# Editing a minibinder against a MarR family regulator

The target is a putative MarR family transcriptional regulator from Microbacterium, possibly just one domain of it.

Target sequence: MDFLHALVRLETTLWSRVEHGLAERGALGLGSLLALRILSRREGAGRVLDVSEELSITVGAASKVVDRLVRGGLVVRRPHPTDGRSSLVSLTPAGDDALTVAGRIAEEQVAAFVGADGLAAIPQLRRLQHLVDGGAAVPA

Starting design: DDWAVLIRAYAFLKTFRFLDPDEIDDDEARELYRIFREVMRELGDDSFEDADEAPTADDIEDMYDILLELL

Predicted structure:
């Protein structure tokens, strides 16, 4: 319990700190920033499902995030060329600019909060994630 | 019980992060309130009534703040 609680507390505190830093500078919110980053890496082939899966949120929530980005002029939806039930989502030039600005602010906030030693812990965090994904069940 | 509280509180917080409070529809608001009530019941607080009316955006923000303090 102590480990899981500490991890949740750290993650929740860090999210709030970064979100406030973005808001203070009038930048994109952290959830929208993460969604834009996912779509940008897909280079015009992004979908709502990609946002849903990578952020581990429902398709409905991911759809609302994307709709908000469309209303803000940061992405556009286009019909999928071979699957009429889905759309492709790509960044506009304003979306590219917003991603760059908000990404720099978020990186600054994380670095300020955890310091260089905290950033150097990323490989250990990934190692712990792999251990959890390895499916170690709690012994009976 | 501590695991159930932690997981449910975290689910509430995670959902709130990606939705603008003004964009939360009535069904989503009711689901967030249901989760909140379950957390509070696990902590021994049964004072939150079952209601058909959807919480307001302000109510949801208050519930978020309560859950954040509990963590």

The 71-residue binder lays its first helix along the target. Binder W3, L6 and Y10 cover the target's N-terminal stretch, binder R17 pairs with target E11, and binder F18 nestles among target W15, G31, L55, I57 and V65. Further along, binder E23 and E28 meet a basic patch formed by target K64, R68 and R71.

All structures here are computed, and every effect on binding is judged from those models rather than measured. Each variant edits the binder and is compared with the running best, initially the starting design.

Variant 1. On a quick pass, E28D seems neutral for predicted binding. This second-helix glutamate lies against target K64 and forms a salt bridge with it. The shorter aspartate keeps the bridge but gives up the packing. The starting design stays.

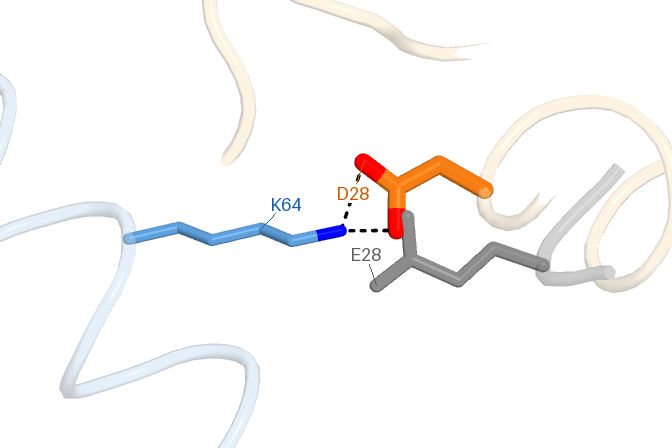
E28D beside target K64, with the old side chain gray, the new one orange and target residues blue, as in all close-ups. Throughout, dashed lines are the polar contacts of just the one model drawn; the text counts only contacts that most of the models share.

Variant 2. Predicted binding after D2E and W3I is about the same. At the start of the first helix, E2 rests on target M1, which D2 only grazes. I3 keeps the tryptophan's contact with M1 but loses target L4. Neither edit is kept.

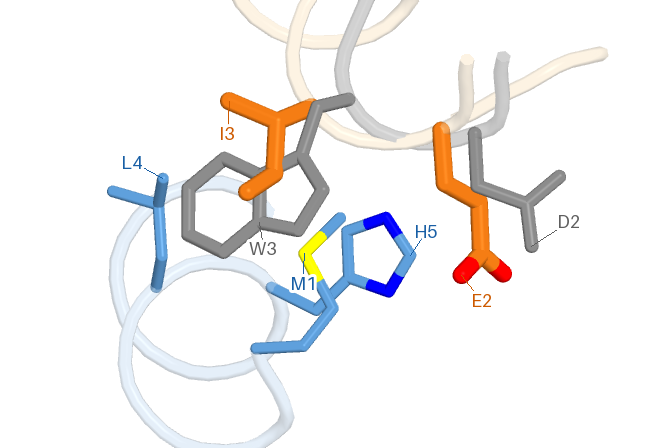
D2E and W3I with target M1, L4 and H5.

Variant 3. D2A leaves the predicted affinity essentially unaltered. Alanine makes no lasting contact, but the aspartate has little to lose. Elsewhere, binder Y10 and L13 gain target T12, while binder L19 and E23 lose some contacts. The edit is dropped.

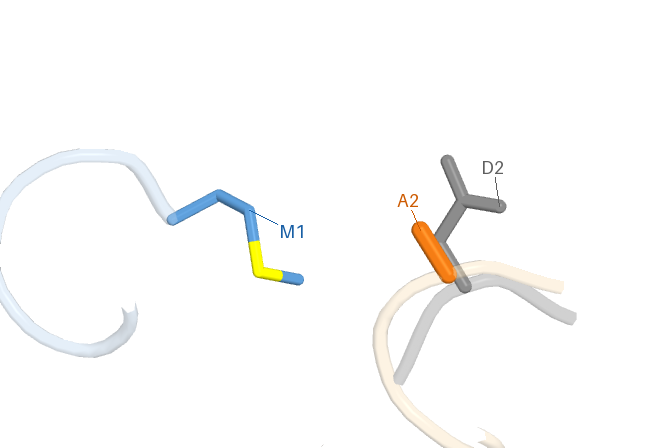
D2A near target M1.

Variant 4. At first look, D2F seems neutral for modelled binding. The ring reaches target H5, while binder E23 loses its bridge to target R68. Position 2 appears indifferent to size and charge, and the starting design remains.

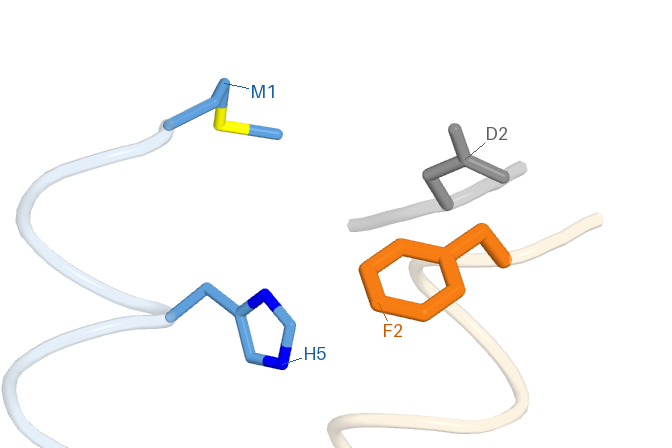
D2F with target M1 and H5.

Variant 5. Predicted binding after R17H is about the same. The first-helix arginine bridges to target E11 and lies on target W15. Histidine is shorter and mostly uncharged, but the model cannot place this variant reliably, so the tie says little about its chemistry. Arginine stays.

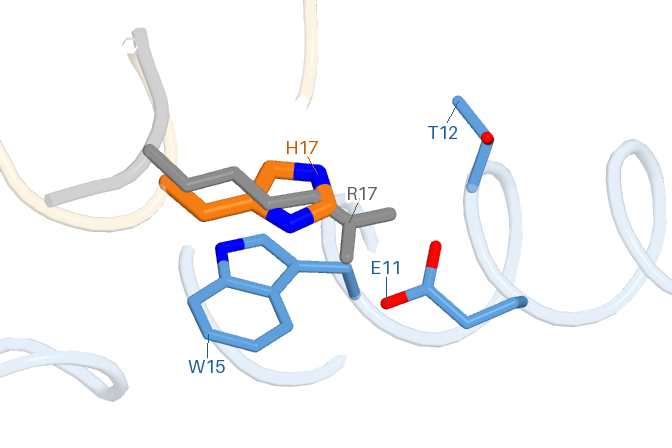
R17H with target E11, T12 and W15.

Variant 6. With E23L, predicted affinity is largely unchanged. In the loop after the first helix, E23 forms salt bridges with target R68 and R71 and a backbone hydrogen bond with K64. Leucine merely brushes R71. The contacts do not explain why this loss costs so little, and the edit is not kept.

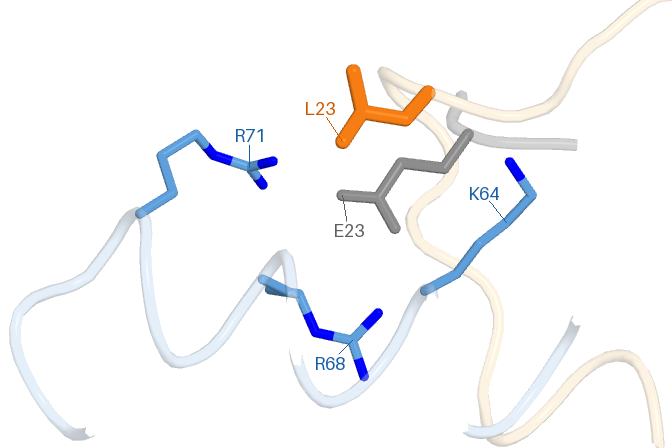
E23L with target K64, R68 and R71.

Variant 7. Together, D2E and K14N seem to help predicted binding. E2 again rests on target M1. In the first helix, N14 keeps the lysine's hydrogen bond to the backbone of target S56 without its packing, and binder Y10 gains target T12. The earlier ties at position 2 hint that K14N matters more, but it is not tested alone. Both edits enter the running best.

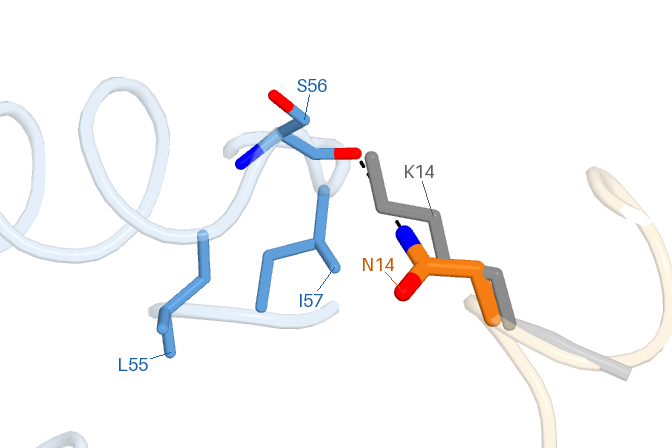
K14N with target L55, S56 and I57.

Variant 8. Predicted binding after R17M is weaker. Methionine is long and flexible but cannot replace the arginine's salt bridge to target E11. That may be the cost, although this pose is uncertain and the earlier histidine shows no clear penalty. R17 stays.

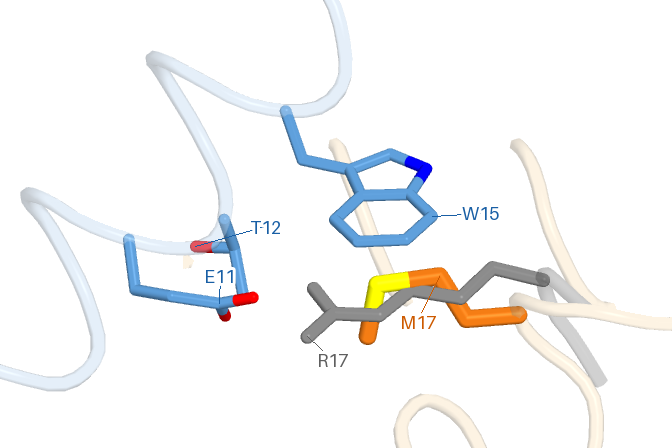
R17M with target E11, T12 and W15.

Variant 9. T15S improves the predicted affinity. The first-helix threonine has no stable contact, whereas serine sits against target I57 and hydrogen-bonds to the backbone of target T58. Shedding a methyl group probably lets the hydroxyl approach this loop. Binder L6 loses its contacts, while binder Y64 and L68 gain target T12 and H5, respectively. This becomes the running best.

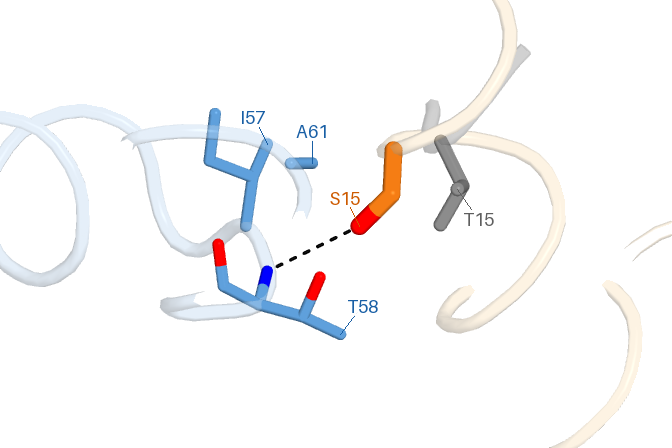
T15S with target I57, T58 and A61.

Variant 10. On a quick pass, N14R with R17Q seems to hurt predicted binding. N14 by now only skims target I57, while R14 bonds to the backbone of target L55 and bridges to target E11. Q17 stays on target W15 but holds E11 by a hydrogen bond in place of a salt bridge. The pose shifts, and neither edit can be blamed alone. Both are discarded.

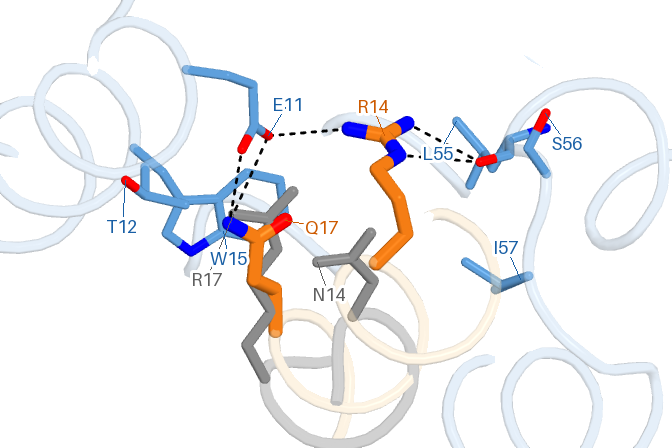
N14R and R17Q with target E11, T12, W15, L55, S56 and I57.

Variant 11. Modelled binding after E23D is weaker. The shorter acid keeps the bridge to target R71 but loses R68 and K64. The binder also shifts, breaking the hydrogen bond from its S15 to target T58. Since leucine is tolerated here in the starting design, that shift may matter more than the lost bridge. E23 stays.

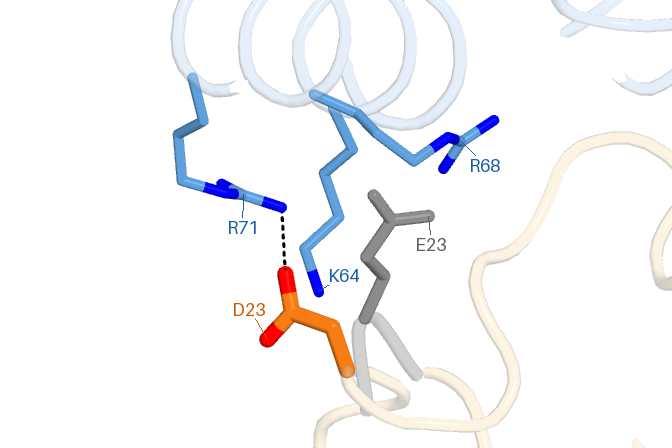
E23D with target K64, R68 and R71.

Variant 12. Predicted affinity improves with F18A. At the end of the first helix, the phenylalanine contacts target W15, G31, L34, L55 and I57, while alanine keeps only the backbone hydrogen bond to target R68. The binder resettles, with its Y10 against target E11, its N14 bonded to the backbone of target L55, and its D20 on R68. The ring may have been propping the binder away from a better fit. F18A joins the running best.

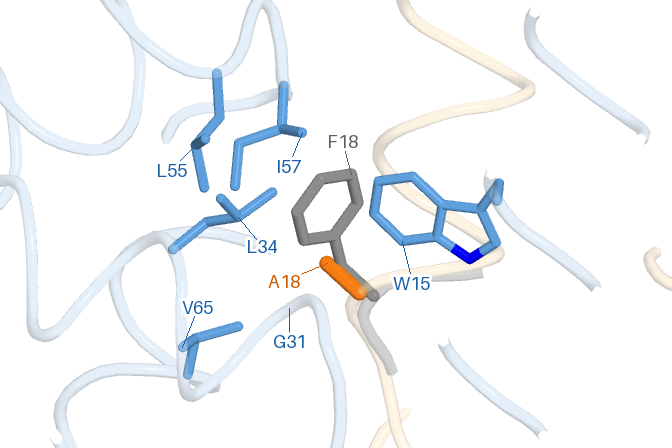
F18A with target W15, G31, L34, L55, I57 and V65.

Variant 13. At first look, I35Y seems to hurt predicted binding badly. This second-helix isoleucine hardly reaches target T58, and tyrosine presses against it. However, binder E28 loses target G60 and A61, and binder Y10 loses its packing on target E11. The larger ring plausibly wedges the surfaces apart, and I35 stays.

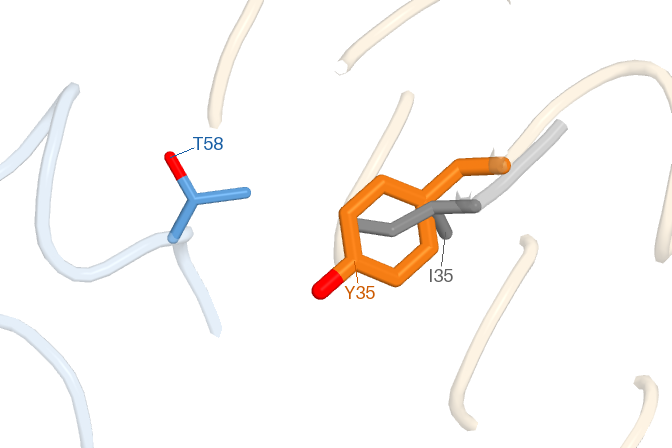
I35Y beside target T58.

Variant 14. Predicted binding after S15L is much weaker. Leucine lacks the hydroxyl available to bond with the backbone of target T58, and it needs more room beside I57. No reliable pose emerges, so crowding is an inference, though it fits serine's advantage over threonine. S15 stays.

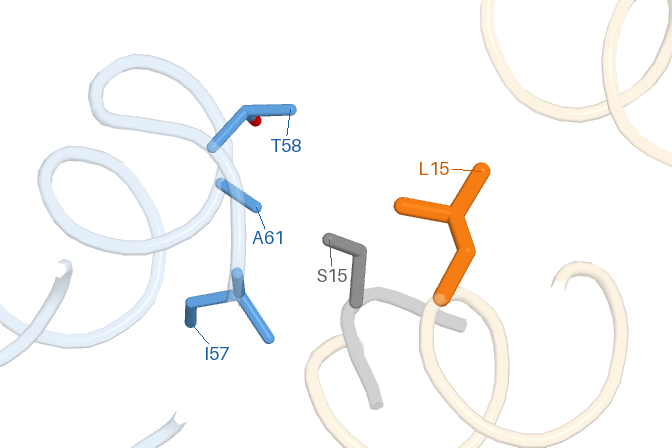
S15L with target I57, T58 and A61.

Variant 15. A18Q severely compromises the predicted affinity. Glutamine keeps the backbone bond to target R68 and reaches target W15, G31 and I57, but binder D20 comes off R68. As with phenylalanine, filling this space seems to obstruct the better fit, and a polar amide may also suit these nonpolar surroundings poorly. A18 stays.

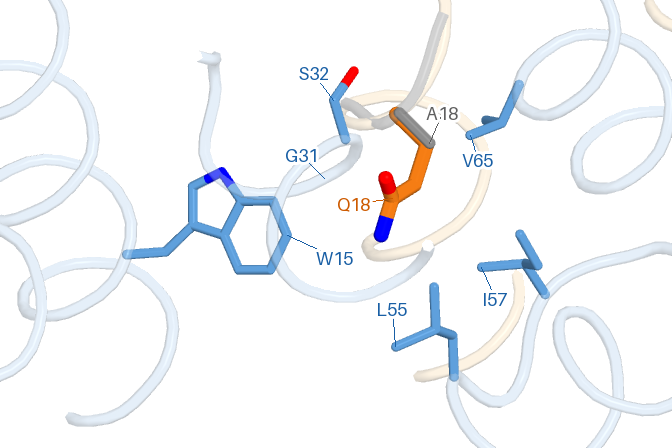
A18Q with target W15, G31, S32, L55, I57 and V65.

Variant 16. Tried alone, W3I seems neutral for predicted binding. The tryptophan rests on target L4, while isoleucine finds no consistent partner. This end of the helix again appears to contribute little, and the running best is unchanged.

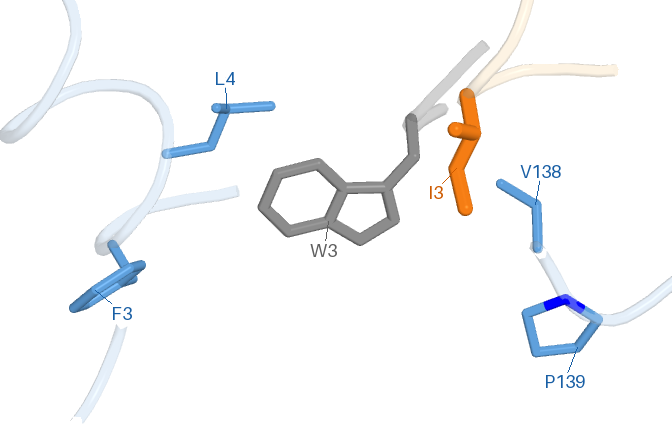
W3I with target F3, L4, V138 and P139.

Variant 17. Predicted binding after A11E is stronger. The first-helix alanine scarcely meets target S56 and I57, whereas glutamate extends across target I57 and T58. No salt bridge appears, so the gain probably comes from its reach, even though binder Y10 loses target V8. The edit is carried forward.

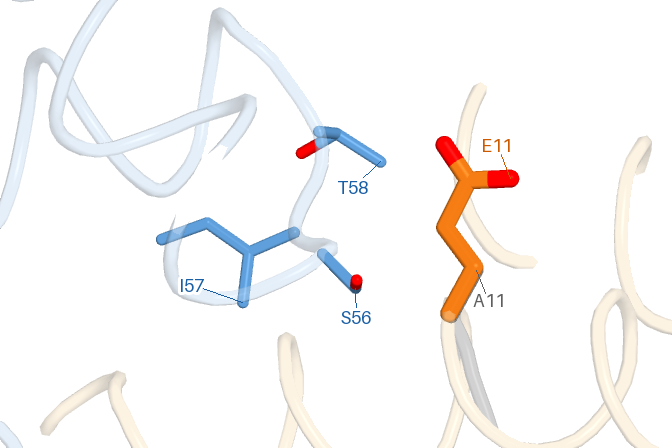
A11E with target S56, I57 and T58.

Variant 18. E28I leaves the predicted affinity about where it is. E28 now hydrogen-bonds to target T58 and lies on G60 and A61. Isoleucine contacts target G60 and K64 instead, while binder E31 picks up a hydrogen bond to T58, perhaps compensating. The edit is not kept.

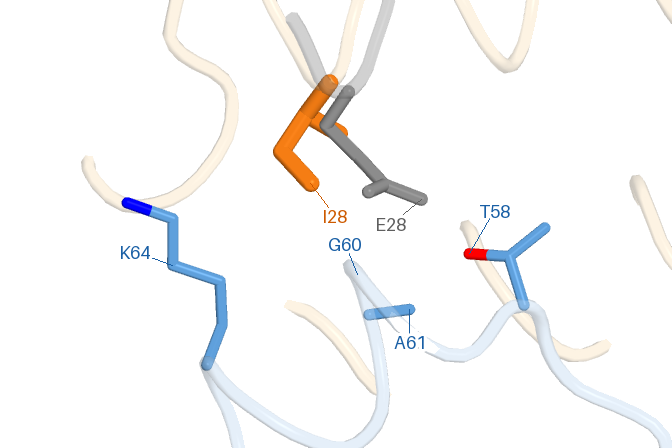
E28I with target T58, G60, A61 and K64.

The overall best is variant 17, carrying D2E, A11E, K14N, T15S and F18A. Its modelled interface is confident, and its predicted binding is far better than the starting design's.

Final design: DEWAVLIRAYEFLNSFRALDPDEIDDDEARELYRIFREVMRELGDDSFEDADEAPTADDIEDMYDILLELL

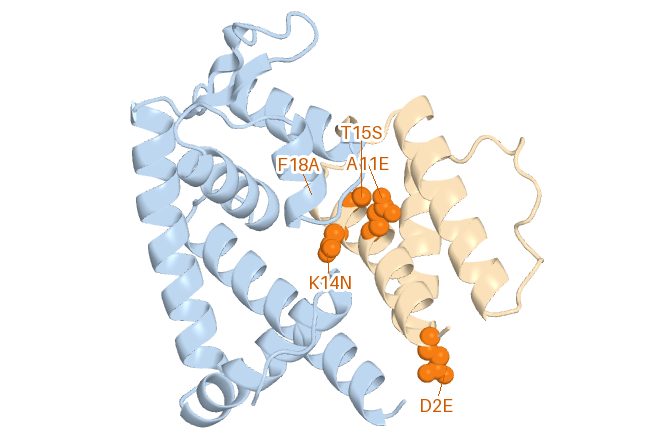
The whole final complex, with the target pale blue, the binder pale orange and side chains that differ from the start as orange spheres.

What this target wants, according to the predictions, is a close fit between the binder's first helix and the target segment from L55 to T58. They favor a long side chain such as glutamate at binder position 11, a small hydroxyl at 15 and alanine at 18. Asparagine at 14 bonds to that segment's backbone, though its own contribution is not isolated.

On one side, the models support keeping binder Y10 against target E11, with binder R17 bridging to that acid and resting on target W15. On the other, binder D20, E23 and D25 complement target K64, R68 and R71, although E23's charge is dispensable in the starting design. The binder's C-terminal L68 and L71 add backbone hydrogen bonds and packing along the target's first helix, and binder positions 2, 3 and 28 tolerate the changes tried.

The predictions disfavor bulk at binder positions 15 and 18, tyrosine at 35, aspartate at 23 and, less certainly, methionine at 17. Above all, they favor side chains that let the whole binder settle, even when a larger one would touch more of the target.